User: The target is a DUF3168 domain-containing protein from Hyphomicrobiales.

Target sequence: MSSATAFNTIEQYLKAQWTATPLVFENEPHDLPDQPAHWVFVEVFGDTFEQASIGADGRDANLWRETGQIYINVMTERDIGTGQARAYAEQLASLFRGLDIGTLTFGRSSIGAGEPGIGDGNYWRMTVTIDWERDQ

Starting minibinder: SFLRELLSLLGQFVQAIKEGDYDRAREILKKMRRLVRRELEATPESDRRERRKLNQLINLIIAFFANIENKEKVEKIVEVFLEVAMQ

Predicted complex (target, then binder):
Amino acid sequence: MSSATAFNTIEQYLKAQWTATPLVFENEPHDLPDQPAHWVFVEVFGDTFEQASIGADGRDANLWRETGQIYINVMTERDIGTGQARAYAEQLASLFRGLDIGTLTFGRSSIGAGEPGIGDGNYWRMTVTIDWERDQ
Amino acid sequence: SFLRELLSLLGQFVQAIKEGDYDRAREILKKMRRLVRRELEATPESDRRERRKLNQLINLIIAFFANIENKEKVEKIVEVFLEVAMQ
Repeated sequence: MSSATAFNTIEQYLKAQWTATPLVFENEPHDLPDQPAHWVFVEVFGDTFEQASIGADGRDANLWRETGQIYINVMTERDIGTGQARAYAEQLASLFRGLDIGTLTFGRSSIGAGEPGIGDGNYWRMTVTIDWERDQ
Repeated sequence: SFLRELLSLLGQFVQAIKEGDYDRAREILKKMRRLVRRELEATPESDRRERRKLNQLINLIIAFFANIENKEKVEKIVEVFLEVAMQ
């Protein structure tokens, strides 16, 4: 009943669905190829827990609603324009559009404008933000 | 202040890397990311230089995550991170 459950569900779904680039999650070790041309870094946030009722005959404190966000950071080469990042971002956002996985549902999504990096972080970063909600 | 807190976290991160405590290192990176994002949220959109600096720091934090068990890469990223943070 925690963000860990939501994270595991999201991780399993993304790993099954996204094969166009290496995929990295913040809470696990990984073996990223050296200097990949494109890759995706995923962050999952839990935001709030709140109680919800289920009718007059249930105990009001038995149902919880957890909410949060996913940040999907599309990392692409800087000197090739932004078209690839936009295409990946749109594909990633579409994976969650209208999706339910058990008690986990996904809502509003947005695609950021993009920001350049520097040094060993020298990628164009375009972030897809996706709201999620889970009832327990 | 922001810079003092950020550099303190970086020092703790480097210490965790030296000890091979990668779980602690990841937790410190999450704190650094939160700190930089809060600073970015508080920075006016018209302050393009400061916002560029903060976004560069976010990209470098992501690079830390991606290379966390590669000490040579981490050392290179620390050098660039310090240069950017001190601008």

Reply: All structures and outcomes here are predictions from a structural model, plausible but not confirmed by experiment.

User: What happens in the first step, I58D in the binder?

Reply: The calculation disfavors it. I58, on helix 3, rests against the target's R125, and with aspartate there the binder can no longer be placed with confidence. An acid beside arginine might seem attractive, but the nonpolar contact may matter more. The starting design remains the baseline.

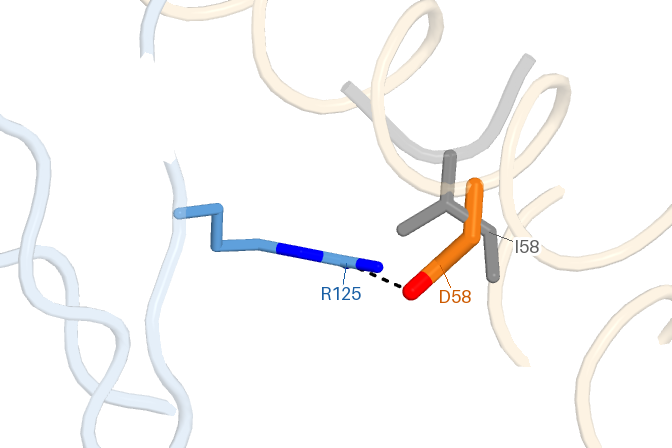
I58D beside target R125, with the old side chain in gray, the new one in orange and the target's residues in blue. In every panel, a dashed line is a polar contact in that particular model; the discussion ignores those that don't recur across predictions.

User: How does R37D, on helix 2, fare?

Reply: The modelled interface improves. R37 forms a salt bridge with target E43 and touches Y71. Aspartate gives up the bridge but keeps the Y71 contact and adds a hydrogen bond to it. Binder K30 also gains a salt bridge with target E26, a hydrogen bond to the V44 backbone and contact with F45. The shorter side chain probably lets the helix settle better against the target's strands. R37D joins the baseline.

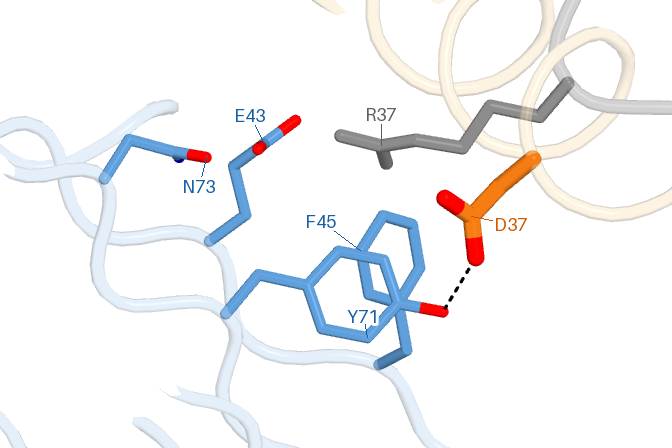
R37D with target E43, F45, Y71 and N73.

User: What about N59Y on helix 3?

Reply: This replacement is disfavored. N59 hydrogen-bonds to target R125 and to the backbone of G121 and Y123. Tyrosine touches target M75, G117, I118 and Y123 but makes none of those bonds, and binder K73 loses its salt bridge with target D34. The ring's bulk seems a poor trade for a small amide's polar contacts, so N59 stays.

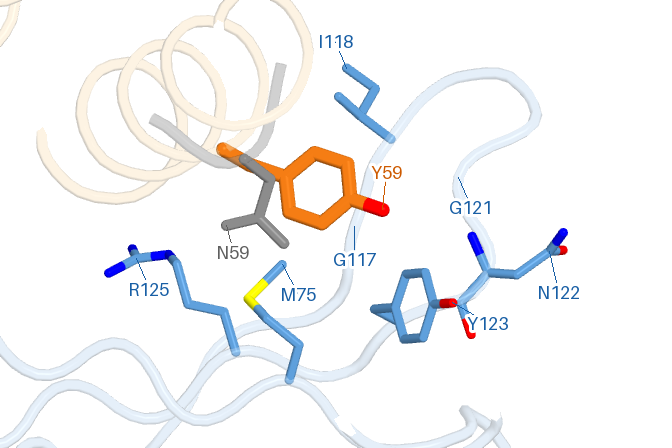
N59Y among target M75, G117, I118, G121, Y123 and R125.

User: And I58Q?

Reply: The modelled interface deteriorates sharply. Glutamine turns isoleucine's packing against target R125 into a hydrogen bond. Binder N59 gains a bond to the target's P116 backbone, but binder K30 loses target V44 and F45, and binder R26 loses target N27. A polar residue here may shift the binder at the expense of helix 2.

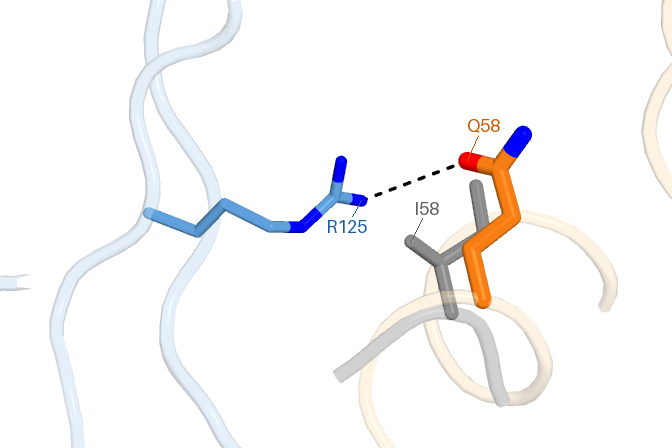
I58Q next to target R125.

User: What does K73Y do on helix 4?

Reply: It is disfavored by the calculation. Lysine pairs with target D34, whereas tyrosine finds no lasting partner. Binder A63 and I77 also lose touch with target D120, and binder N59 with target G121. The positive charge likely helps hold this end of the binder against an acidic part of the target.

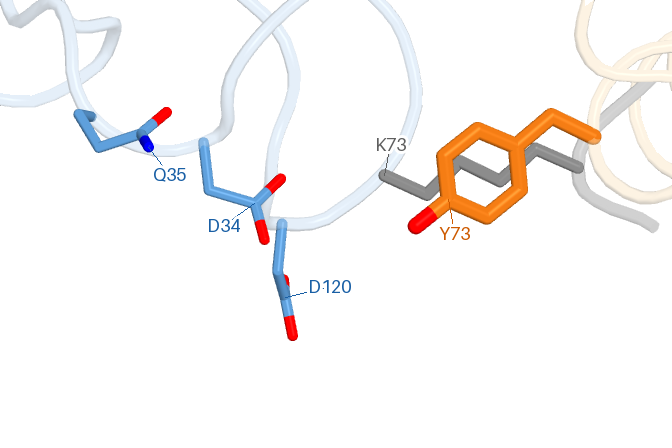
K73Y with target D34, Q35 and D120.

User: How does I58D behave with R37D in the baseline?

Reply: The calculation strongly disfavors it. Isoleucine's contact with target R125 again gives way to a complex with no reliable arrangement, leaving no new contacts to interpret. Taken with glutamine, this suggests that position 58 needs a hydrophobic side chain.

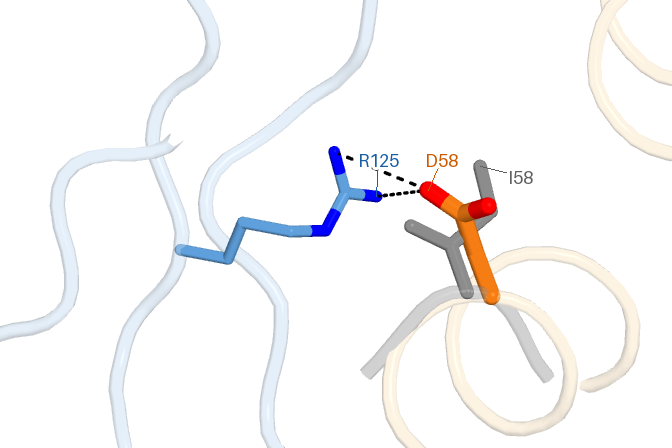
I58D in the R37D background, beside target R125.

User: What comes of I62M on helix 3?

Reply: The modelled interface deteriorates. I62 nestles against target W39, F41, N73 and M75. Methionine keeps all but W39, while binder K30 loses its links to target E26, V44 and F45. Both side chains are hydrophobic, so the difference probably lies in isoleucine's branched, less flexible shape.

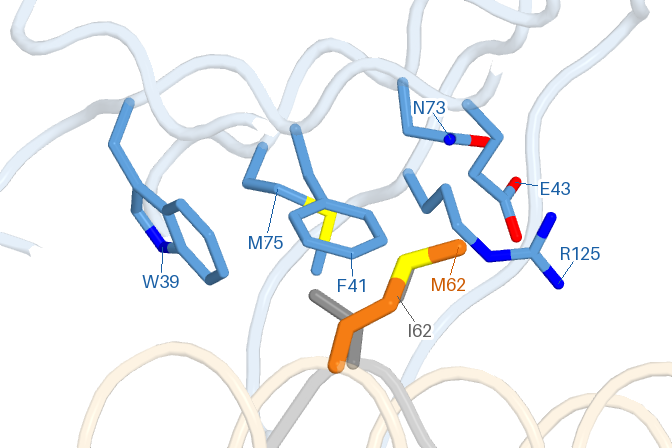
I62M facing target W39, F41, N73 and M75.

User: And N59D?

Reply: The calculation is essentially indifferent. Aspartate swaps asparagine's bonds to the target backbone at G121 and Y123 for bonds at G117 and I118, and forms a salt bridge with R125. Elsewhere, contacts come and go: binder R34 reaches target Y71, for example, while binder I62 leaves target M75. Unlike tyrosine, a small polar residue can apparently still engage this loop. The baseline keeps N59.

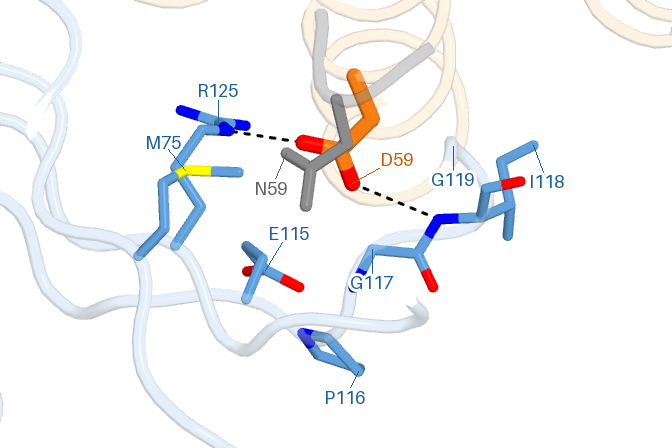
N59D with target M75, R125 and the loop from E115 to G119.

User: How does A66V, also on helix 3, turn out?

Reply: It is favored by the calculation. A66 touches target W39 and bonds through its own backbone to target H30. Valine retains both interactions and also leans on H30, plausibly filling space that alanine leaves open. Binder R33 and R34 gain contact with target F45 and Y71 respectively, although binder K73 loses its bridge to target D34. The baseline becomes R37D/A66V.

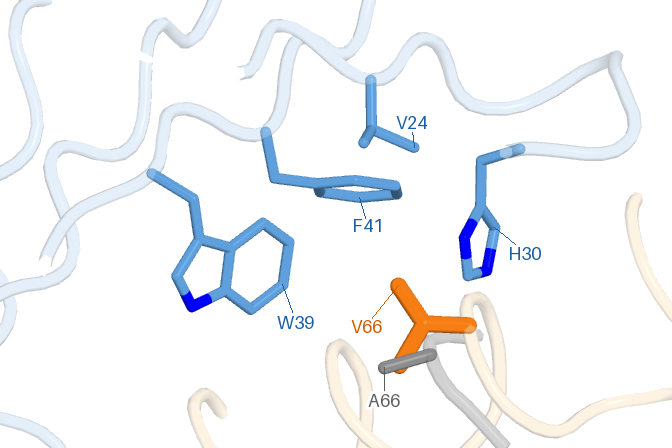
A66V among target V24, H30, W39 and F41.

User: What is the effect of I62Y?

Reply: The modelled interface deteriorates greatly. Tyrosine keeps isoleucine's target partners, reaches E43 and R125, and hydrogen-bonds to E43 and N73. However, binder K30 and R33 both lose target F45, and K30 loses its bond to the target's V44 backbone. The large ring may prop helix 2 away, so richer contacts at one position need not help the whole interface.

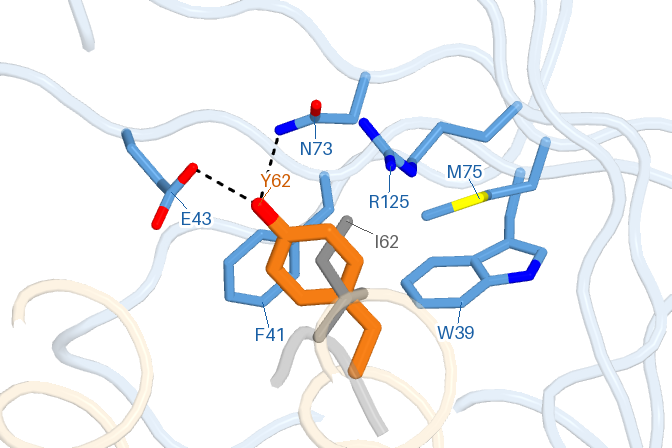
I62Y with target W39, F41, E43, N73, M75 and R125.

User: What about K73F?

Reply: This step is heavily disfavored. In the current baseline, K73 forms its salt bridge with target D120. Phenylalanine makes no persistent contact, and binder N59 loses its hold on target G117 and G121. As with tyrosine, removing the charge appears to loosen the binder's fit against that loop.

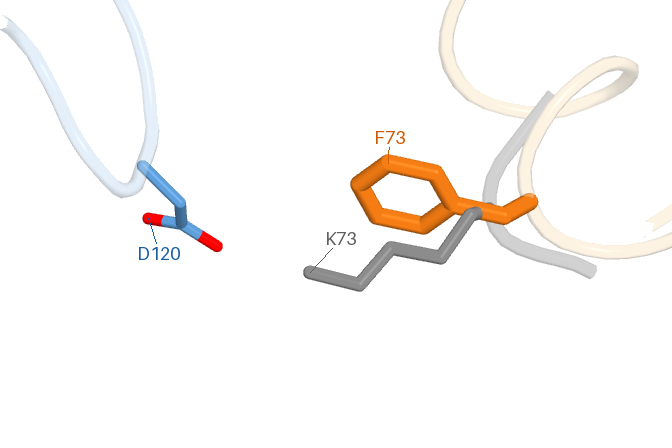
K73F near target D120.

User: And I77Y, a turn along helix 4?

Reply: The calculation disfavors it by a wide margin. I77 lies against target D120, and tyrosine keeps that contact while adding a hydrogen bond. Yet binder N59 loses its bonds to the target backbone at G121 and Y123, gaining one at P116. The bulkier residue may nudge the loop out of its preferred fit.

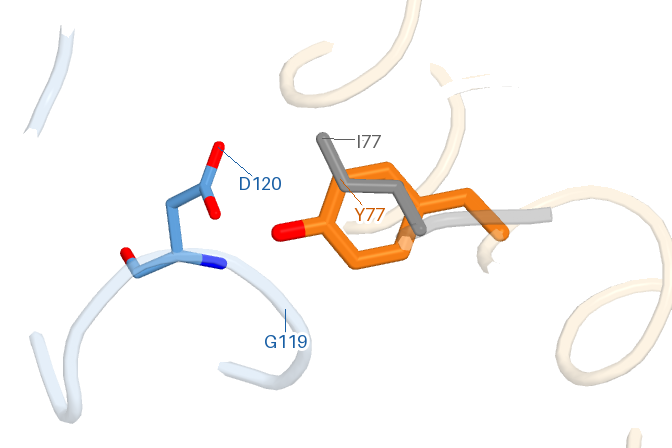
I77Y beside target G119 and D120.

User: What does R33K do on helix 2?

Reply: The modelled interface deteriorates. R33 forms a salt bridge with target E43, lies against F45 and Y71 and hydrogen-bonds to N73, despite the like charge of target R125 nearby. Lysine holds only E43, and binder K30 loses its links to target E26, V44 and F45. Charge alone seems insufficient without arginine's broad, flat end.

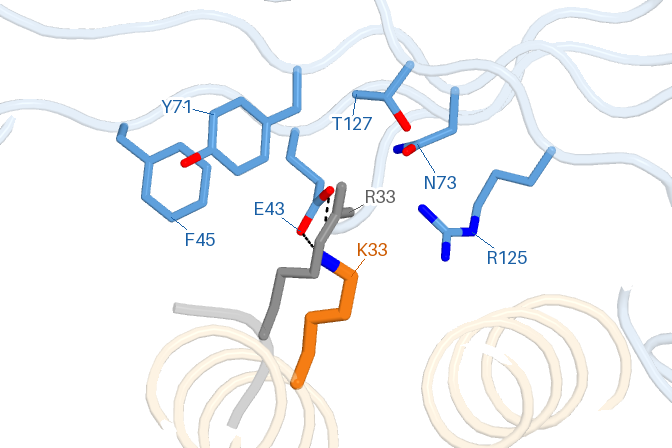
R33K with target E43, F45, Y71, N73 and R125.

User: How does V80E on helix 4 fare?

Reply: The calculation favors it. V80 only grazes target I118. Glutamate reaches target G119 and D120 and hydrogen-bonds to the D120 backbone, while binder K76 gains a salt bridge with D120. These gains apparently outweigh both the closeness of two acids and the loss of contact between target I118 and binder L60 and V84. V80E is carried forward with R37D/A66V.

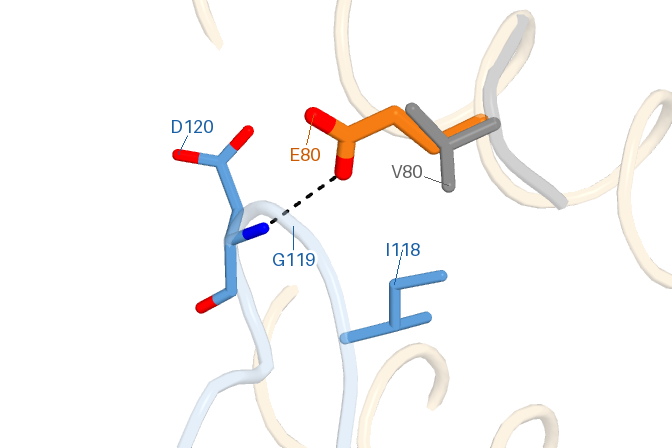
V80E alongside target I118, G119 and D120.

User: What happens with V66H?

Reply: The modelled interface comes out about level. V66 touches target H30, W39 and F41. Histidine keeps H30 and W39, extends to target L32 and P36, and hydrogen-bonds to H30 and the backbone of P33 and D34. It gives up F41, but the contacts do not clearly explain why the additions bring no benefit. Valine stays.

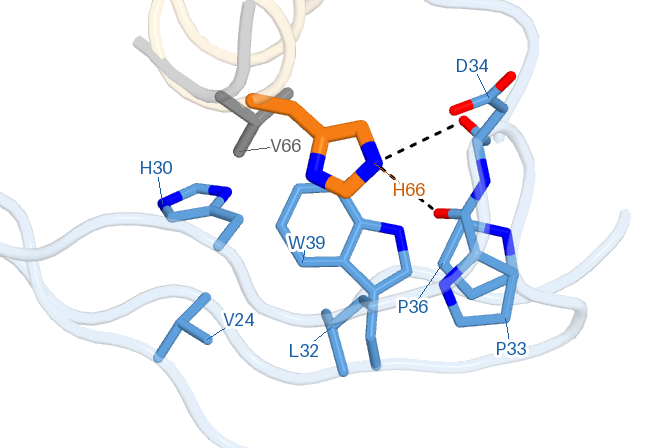
V66H among target H30, L32, P33, D34, P36 and W39.

User: And E80K?

Reply: It is strongly disfavored. Glutamate's contacts with target G119 and D120 vanish, and lysine settles on nothing, although its charge would seem to suit D120. Binder N59 also loses its bonds to the target backbone at G121 and Y123. What probably matters at position 80 is accepting a hydrogen bond from the backbone, which neither a lysine nor a valine side chain can do.

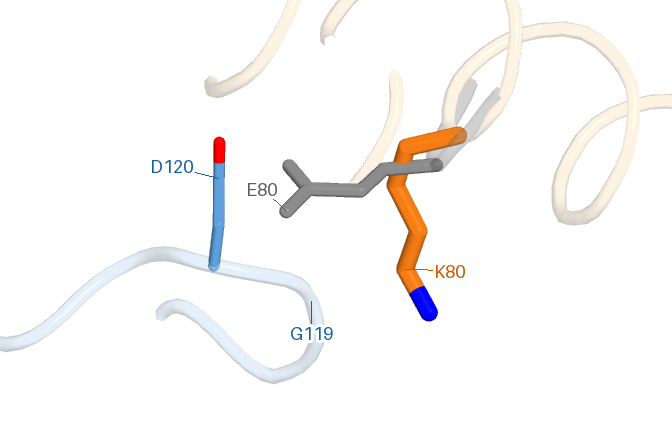
E80K beside target G119 and D120.

User: Which design is best overall?

Reply: R37D/A66V/V80E, which the calculation favors far above the start, with a confidently predicted interface.

Its sequence: SFLRELLSLLGQFVQAIKEGDYDRAREILKKMRRLVDRELEATPESDRRERRKLNQLINLIIAFFVNIENKEKVEKIVEEFLEVAMQ

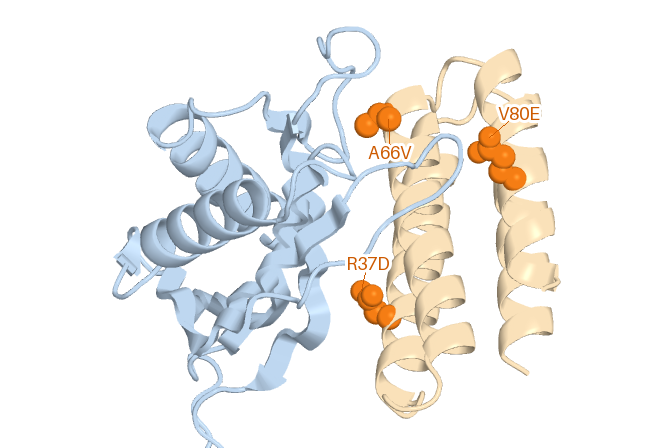
The whole final complex, with the target in pale blue, the binder in pale orange and the side chains of R37D/A66V/V80E as orange spheres.

User: What does this target want from a binder?

Reply: On binder helix 3, the predictions favor compact, branched hydrophobic residues: I58 against target R125, I62 against W39 and F41, and V66 against H30 and W39, where histidine does about as well. On helix 2, they favor arginine at 33 across target E43, F45 and Y71, and aspartate at 37 bonding to Y71, with binder K30 reaching target E26, V44 and F45.

For the target loop around D120, they favor a binder with asparagine or aspartate at 59 and glutamate at 80 to bond with its backbone, supported by lysine at 73 and isoleucine at 77.

They disfavor polar residues at binder position 58, aromatic rings at 59, 62, 73 and 77, methionine at 62, and lysine at 33 or 80. Above all, they favor keeping the contacts of helix 2 and the hold on the D120 loop together, since a new local hydrogen bond does not appear to make up for weakening either.